# Mutating a minibinder against a Leucobacter DUF4145 domain-containing protein

The target was a DUF4145 domain-containing protein from Leucobacter.

Target sequence: MTEVTWSPPSMVQADTEYLPEKIAGFYQEAHDAFSIGAFRAVLLLSRSVIEATAKVNNASGKTLVNKIDSLHEEGLIRPGTKKVAHALRILGNDMAHGDLSESPTPIDAEDVLKLVRMVLDDVYVGEAMTADILARRGKAAD

Starting minibinder: GEEEYEKKLKELMEEIKSLEKMVKENSGSENVYQLVVMFDMLANAYQKLKKQGGDNPINEELFDELKSYLKHIEDMLKKLQFNDLVGDDDDQ

A model of the two together, with the target as the first chain:
């Protein structure tokens, strides 16, 4: 009796270009959790990526609420991305407070990873990618 | 049967306590990811057993205790993930 699905799970590869090494590591771990069906872990890891991103970028405030608001006030994320970051905070906040909510669906977890990507794009990728393009075209001078 | 259910419930309690100890002692701290995944697995087992027999008053008290352990573990894991990611124990 053989189950062909029990080879090591396929790793969902995170795009980590332009991310700081530790942020990239936790982002990859969230994808690893998704690959093995640990969808509650995806939400917890995704919340931790957002919080660490805020702290590394000197967001002020004691709570994640205030840190996310600080990122927006400092111009690091757009208003739409601020709403996304707050949604991620809420989704990752209640795993054990209530009745230990049912595990999220694969669709929920996938959507959470996409929402994390939007925050990381605003904070890290967009500016770095733009600078990279300008440097290749010789526009960094003048 | 009912004896097998109670055995599974006791086994779950022991697994949750073991995870709590591993998180408190920071055993395998370079493997915080593994601890988070173990938490997810135990939370799923908790939900499954609660659906099967959580309405019995004796079981209800035990489920409250299990939830309290899992909540404590979750709080500790959030701190471990944050400290591991930023490498700073100053955040109080």
């Amino acid at each position: 009796m053989t189950e062909v699905t029990w080879s090591p799970p396929s790793m969902v590869q995170a795009d980590t270009e332009y991310l700081p090494e530790k942020i990239a590591g936790f982002y990859q771990e969230a994808h690893d959790a998704f690959s093995i069906g640990a969808f509650r872990a995806v939400l917890l890891l995704s919340r931790s990526v957002i919080e660490a991103t805020a702290k590394v970028n000197n967001a002020s405030g004691k709570t994640l609420v205030n840190k996310i608001d600080s990122l927006h006030e400092e111009g690091l994320i757009r208003p739409g991305t601020k709403k996304v970051a707050h949604a991620l905070r809420i989704l990752g906040n209640d795993m054990a407070h209530g009745d230990l909510s049912e595990s999220p669906t694969p669709i929920d977890a996938e959507d959470v990873l996409k929402l994390v990507r939007m925050v990381l794009d605003d904070v890290y990728v967009g500016e770095a990618m733009t600078a990279d393009i300008l440097a290749r075209r010789g526009k960094a001078a003048d | 049967g009912e004896e097998e259910y109670e055995k599974k419930l006791k086994e779950l309690m022991e697994e949750i306590k073991s995870l709590e100890k591993m998180v408190k002692e920071n055993s395998g701290s370079e493997n915080v990811y593994q601890l988070v995944v173990m938490f997810d697995m135990l939370a799923n087992a908790y939900q499954k057993l609660k659906k099967q027999g959580g309405d019995n008053p004796i079981n209800e008290e035990l489920f409250d205790e299990l939830k309290s352990y899992l909540k404590h573990i979750e709080d500790m894991l959030k701190k471990l993930q944050f400290n591991d990611l930023v490498g700073d124990d100053d955040d109080q």

All structures and binding outcomes described here were computed predictions, and none came from an experiment.

## Lys67Glu and Phe82Tyr

In the binder's third helix, Lys67 formed a salt bridge with target Asp99 and a hydrogen bond to the backbone of Gly98, while Phe82 lay against target Glu51. The Lys67Glu, Phe82Tyr variant was predicted to bind far less tightly than the starting design, which remained the incumbent, the best design so far. No reliable binding arrangement emerged. Placing a negative charge beside Asp99 was a plausible cause, but the two mutations were not tested separately.

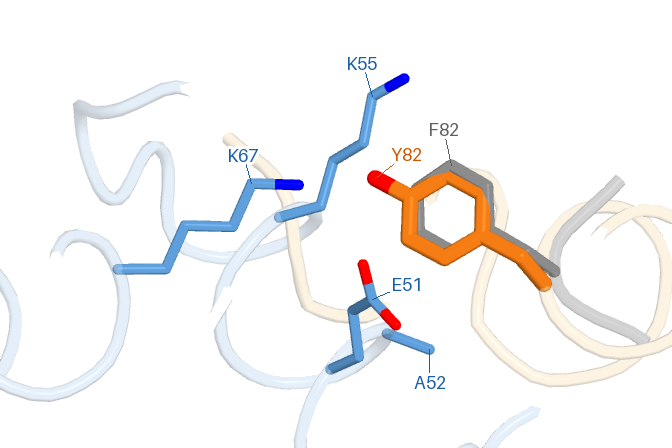
Phe82Tyr overlaid on the earlier pose, with the old side chain gray, the new one orange, and target Glu51, Ala52, Lys55 and Lys67 blue. These views use one predicted model apiece and draw its polar contacts as dashes; the description keeps to bonds found in a majority of the models.

## Gln47Ala

Gln47, in the binder's second helix, touched the target's loop residue Leu100 and hydrogen-bonded to its backbone. Owing to Gln47Ala, the modelled complex strengthened greatly, and this variant became the incumbent. Ala47 rested against target Ser101, and binder Asn44 gained a hydrogen bond to target Ser103, although binder Asp40 lost its salt bridge with target Arg40. The smaller side chain probably let the loop settle more comfortably against the helix.

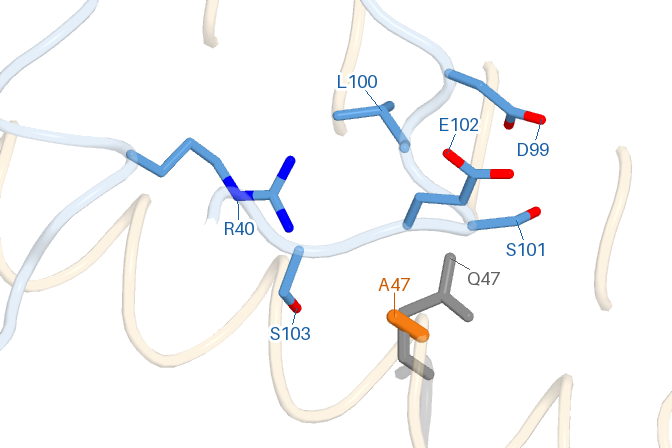
Gln47Ala with target Arg40 and the loop from Asp99 to Ser103.

## Lys78Met and Gln81Met

In the third helix, Lys78 touched target Leu44 and hydrogen-bonded to the backbone of Ala96, but lay near the like charge of Arg47. Binder Gln81 touched target Phe26 and hydrogen-bonded to Ser48. On this prediction, Lys78Met and Gln81Met together would make binding stronger, and both were carried forward into the new incumbent. Met78 contacted target Leu44, Arg47 and Ser48, while Met81 reached Phe26, Leu44, Leu45 and Ser48. Relief of charge repulsion and fuller hydrophobic packing may both have helped, but neither mutation could be credited alone.

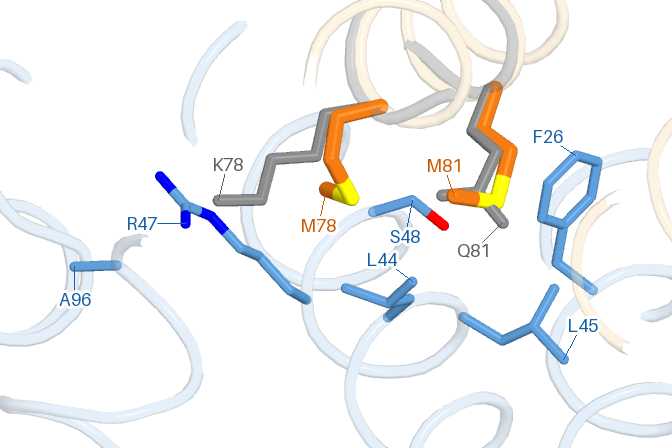
Lys78Met and Gln81Met with target Phe26, Leu44, Leu45, Arg47, Ser48 and Ala96.

## Phe63Leu

Phe63, in the third helix, made no lasting contact with the target. With Phe63Leu, predicted binding came out about equal to the incumbent's, and the mutation was not kept. Leucine also stayed clear of the target.

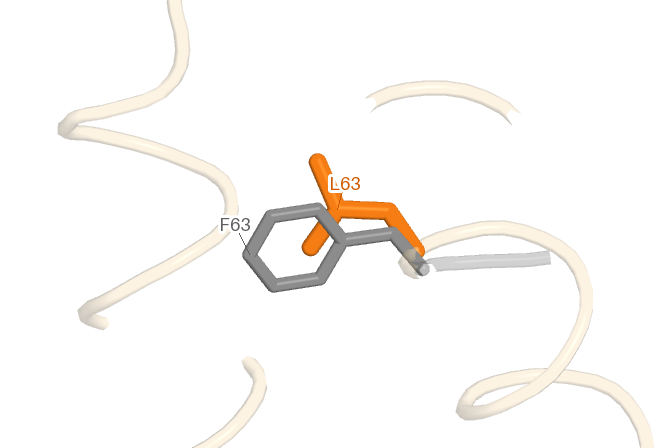
Phe63Leu, with no target residue near enough to draw.

## Tyr46Phe

Tyr46, in the second helix, leaned on target Leu100. The Tyr46Phe variant was predicted to bind about as tightly as the incumbent, which stood. Phenylalanine kept the contact, suggesting that the hydroxyl contributed little.

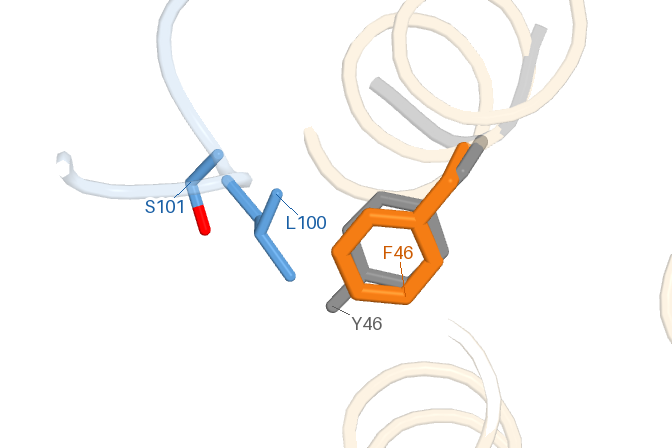
Tyr46Phe beside target Leu100 and Ser101.

## Leu85Asp

Leu85, in the third helix, nestled among target Lys22, Ile23, Phe26, Ser48 and Ala52. Owing to Leu85Asp, the modelled complex weakened, so leucine was retained. Aspartate found no steady partner, and neighboring binder Asp84 lost its hold on target Lys22 and Phe26. A short, charged side chain was probably a poor fit for this largely nonpolar patch.

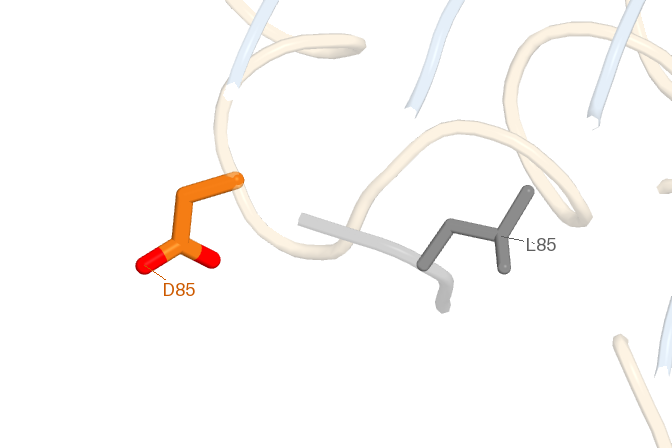
Leu85Asp, with the old binder overlaid on the new pose and no target residue near enough to draw.

## Asp84Ala

Asp84, in the same helix, touched target Phe26 and hydrogen-bonded through its own backbone to target Lys22. On this prediction, Asp84Ala would make little difference to binding, and it was set aside. Alanine still touched Phe26 but lacked the hydrogen bond, which therefore seemed dispensable.

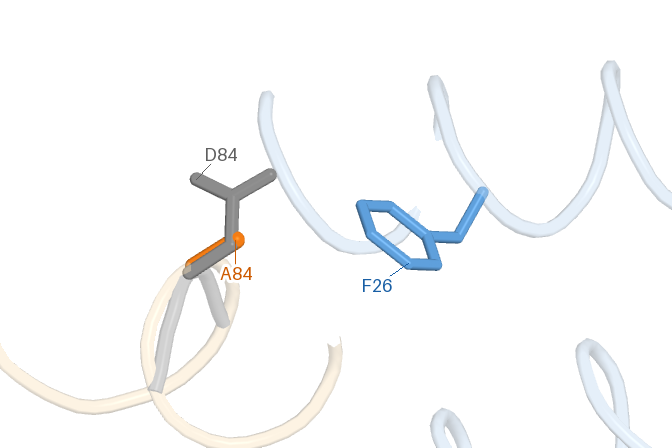
Asp84Ala beside target Phe26.

## Met81Tyr

The incumbent's Met81 fitted against target Phe26, Leu44, Leu45 and Ser48. With Met81Tyr, predicted binding came out far weaker, and methionine stayed. Tyrosine kept those partners and added a hydrogen bond to target Glu29, but binder residues 39, 40 and 74 lost contacts with target Arg40, Ala41 and Leu44, respectively. The bulky, rigid ring may have propped the surfaces apart where flexible methionine could adapt.

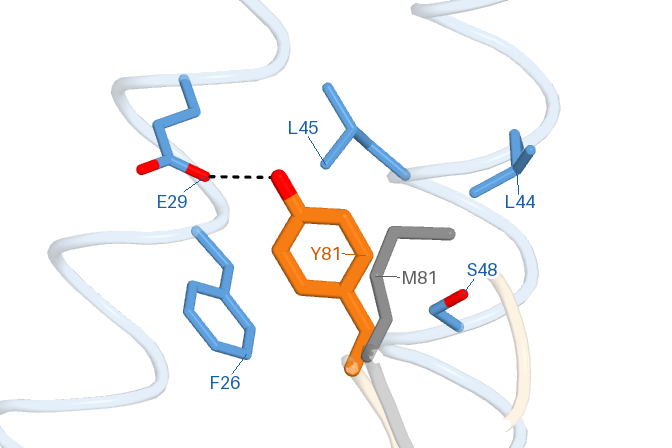
Met81Tyr among target Phe26, Glu29, Leu44, Leu45 and Ser48.

## Asp40Ser

Asp40, in the second helix, touched target Ala38, Arg40 and Ala41 and hydrogen-bonded to the backbone of target Phe39, Arg40 and Ala41. The Asp40Ser variant was expected to bind about as tightly as the incumbent and was not adopted. Serine still touched Arg40 and Ala41 but hydrogen-bonded only to Ala41. A small polar group apparently sufficed at the start of this target helix.

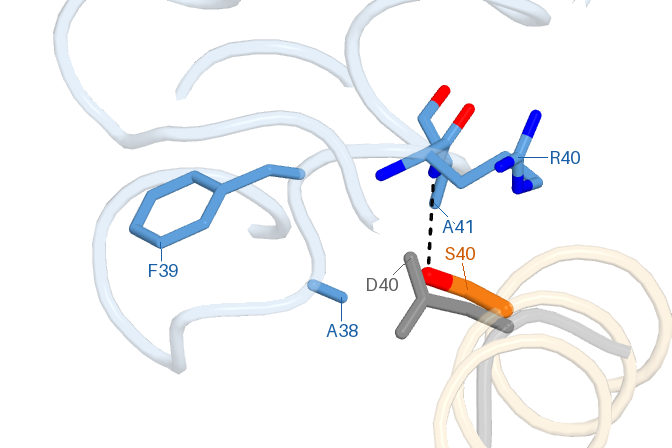
Asp40Ser beside target Ala38, Phe39, Arg40 and Ala41.

## Phe39Trp

The binder's Phe39, also in the second helix, lay against target Arg40 and Leu44. After Phe39Trp, the modelled complex held about as well as before, leaving the incumbent in place. Tryptophan met the same partners, so the site seemed to have room for a larger ring without rewarding it.

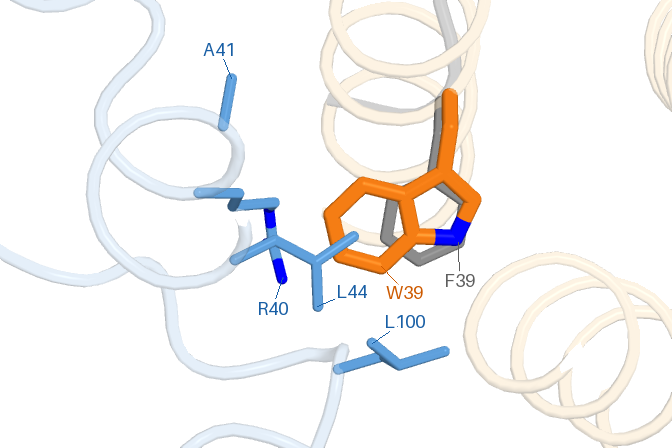
Phe39Trp with target Arg40, Ala41, Leu44 and Leu100.

## Tyr33Phe

Tyr33, in the second helix, contacted target Glu29, Asp32, Ala33 and Leu45 and hydrogen-bonded to the backbone of Ala33. On this prediction, Tyr33Phe would leave binding much the same, and it was not kept. Phenylalanine preserved the packing without the hydrogen bond, implying that the ring mattered more than the hydroxyl.

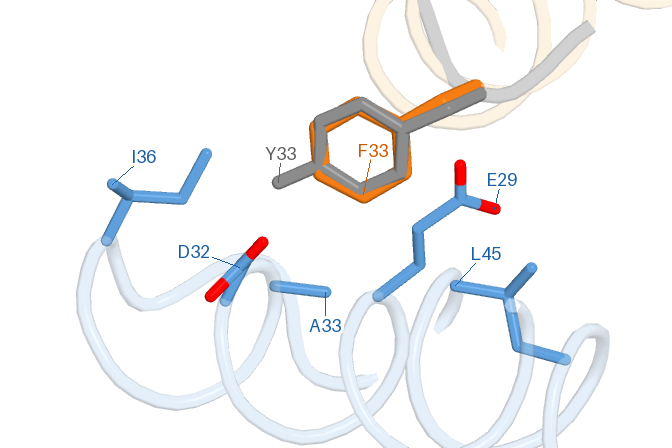
Tyr33Phe with target Glu29, Asp32, Ala33, Ile36 and Leu45.

## Leu70Met

Leu70, in the third helix, rested on target Leu100. With Leu70Met, predicted binding came out far weaker than the incumbent's, and the variant was dropped. Methionine touched target Gly98 and Asp99 instead, and the binder shifted, its Phe39 leaving target Leu44 for Ala96 and Gly98. The longer, unbranched side chain perhaps failed to hold the target loop in the same position.

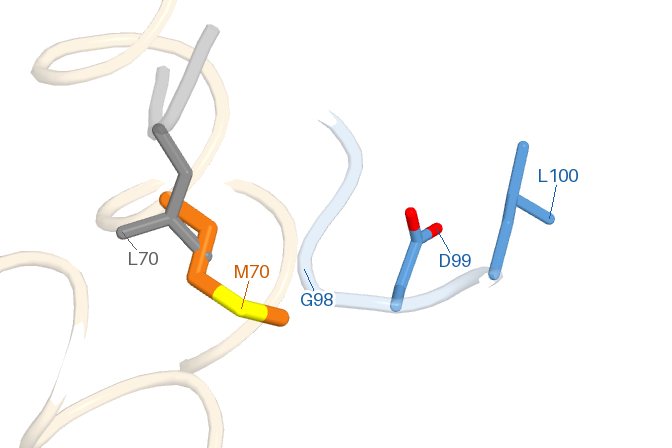
Leu70Met beside target Gly98, Asp99 and Leu100.

## Val86Thr

Val86, in the third helix, touched target Ala52 and Lys55. The Val86Thr variant was predicted to bind about as tightly as the incumbent and did not replace it. Threonine, similar in shape, kept both contacts, suggesting that this site tolerated some polarity.

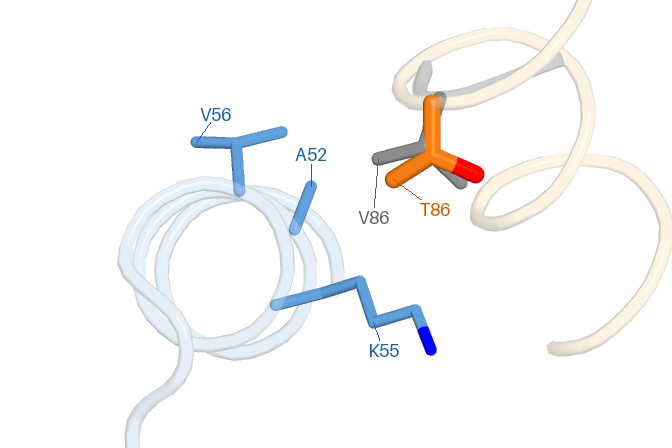
Val86Thr beside target Ala52, Lys55 and Val56.

## Asp90Leu

Asp90, in the binder's C-terminal tail, had no persistent target partner. After Asp90Leu, the modelled complex was about as strong as before, and aspartate was retained. Leucine found no nonpolar surface of the target to settle on.

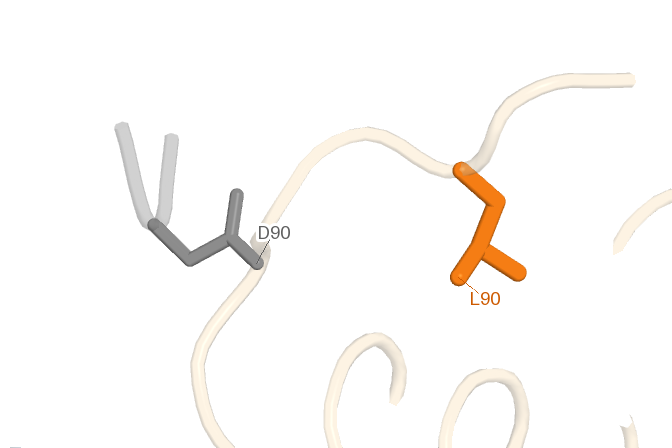
Asp90Leu, with the old binder overlaid on the new pose and no target residue near enough to draw.

## Phe82Met

In the incumbent's third helix, Phe82 lay against target Glu51, Ala52 and Lys55. On this prediction, Phe82Met would scarcely alter binding, and it was not carried forward. Methionine covered the same residues, so an aromatic ring appeared unnecessary.

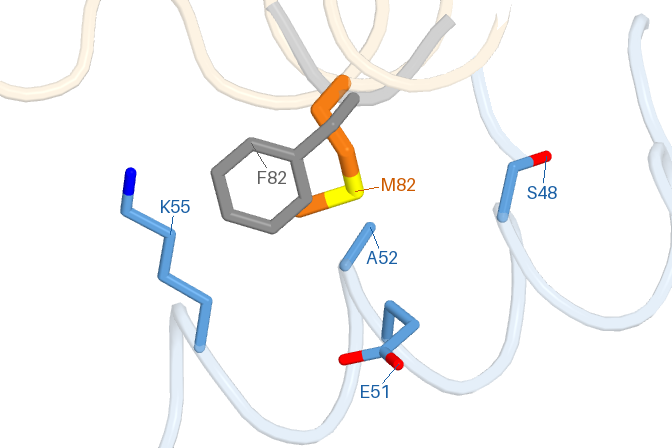
Phe82Met with target Ser48, Glu51, Ala52 and Lys55.

## Asp90Asn

This mutation removed the charge from tail residue Asp90, which lay outside the interface. With Asp90Asn, predicted binding came out about equal to that of the incumbent, which stood. Like leucine, asparagine made no lasting target contact, probably explaining the indifference to both.

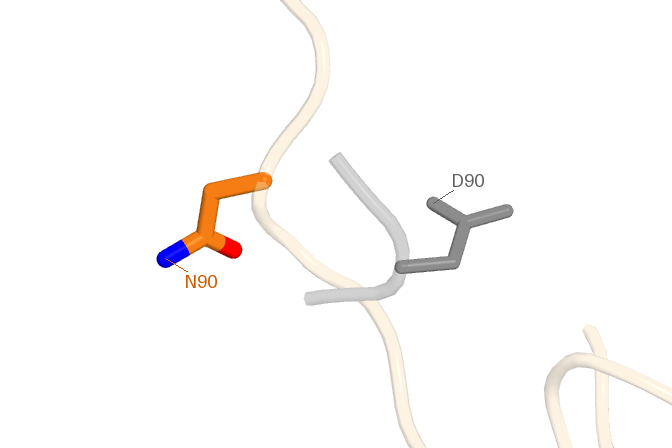
Asp90Asn, with the old binder overlaid on the new pose and no target residue near enough to draw.

## Leu85Glu

Here glutamate replaced the binder leucine that sat among target Lys22, Ile23, Phe26, Ser48 and Ala52. The Leu85Glu variant was predicted to bind less tightly than the incumbent and was discarded. Although longer than aspartate, glutamate also made no stable contact, even with Lys22, and binder Met81 lost touch with target Leu45. Both results pointed to a need for nonpolar packing here.

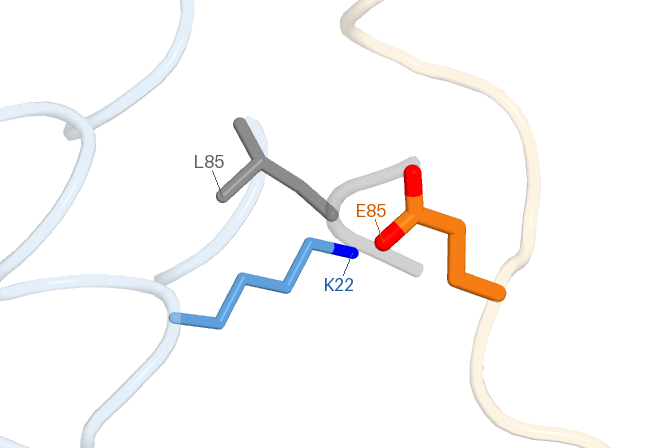
Leu85Glu near target Lys22, with the old binder overlaid on the new pose.

## Leu70Ile

This mutation exchanged binder Leu70, the partner of target Leu100, for its isomer. After Leu70Ile, the modelled complex held about as well as before, and the incumbent remained. Unlike methionine, isoleucine stayed on Leu100, and binder Lys51 gained a salt bridge with target Glu102 without evident benefit. A compact, branched side chain seemed to suit this position.

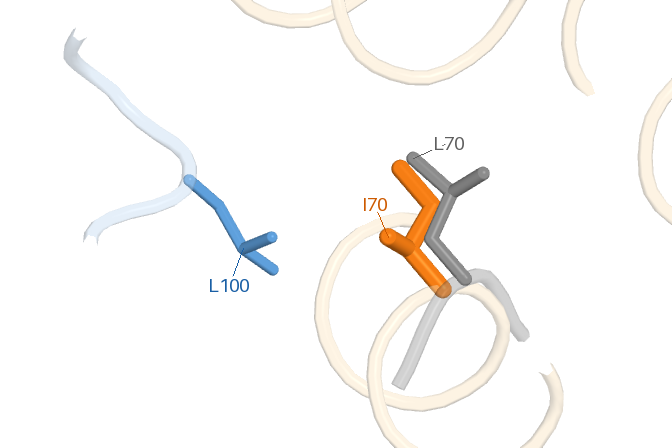
Leu70Ile beside target Leu100.

## The final design

The best design combined Gln47Ala, Lys78Met and Gln81Met. It was predicted to bind far more strongly than the starting design, through a confidently modelled interface.

Final sequence: GEEEYEKKLKELMEEIKSLEKMVKENSGSENVYQLVVMFDMLANAYAKLKKQGGDNPINEELFDELKSYLKHIEDMLMKLMFNDLVGDDDDQ

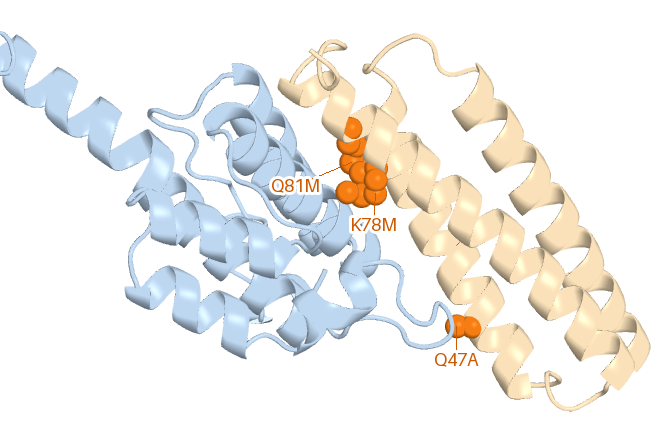
The final complex, with the target pale blue, the binder pale orange and the mutated side chains as orange spheres.

## What this target wants from a binder

The predictions favored nonpolar side chains along the binder's third helix: methionines at 78 and 81, tested as a pair, over target Leu44 and its neighbors, and leucine at 85 against target Ile23, Phe26 and Ala52. Facing the target's loop around Leu100, they favored small alanine at binder position 47 and branched leucine or isoleucine at 70.

Elsewhere in the binder, either aromatic ring tried served at 33, 39 and 46, aspartate or serine at 40, and phenylalanine or methionine at 82. Positions 84 and 86 tolerated the small replacements tried, while 63 and 90 lay outside the interface.

The predictions argued against an acidic residue at 85, tyrosine at 81, methionine at 70, and the combination of Lys67Glu with Phe82Tyr. Overall, fit appeared to matter more than any single hydrogen bond.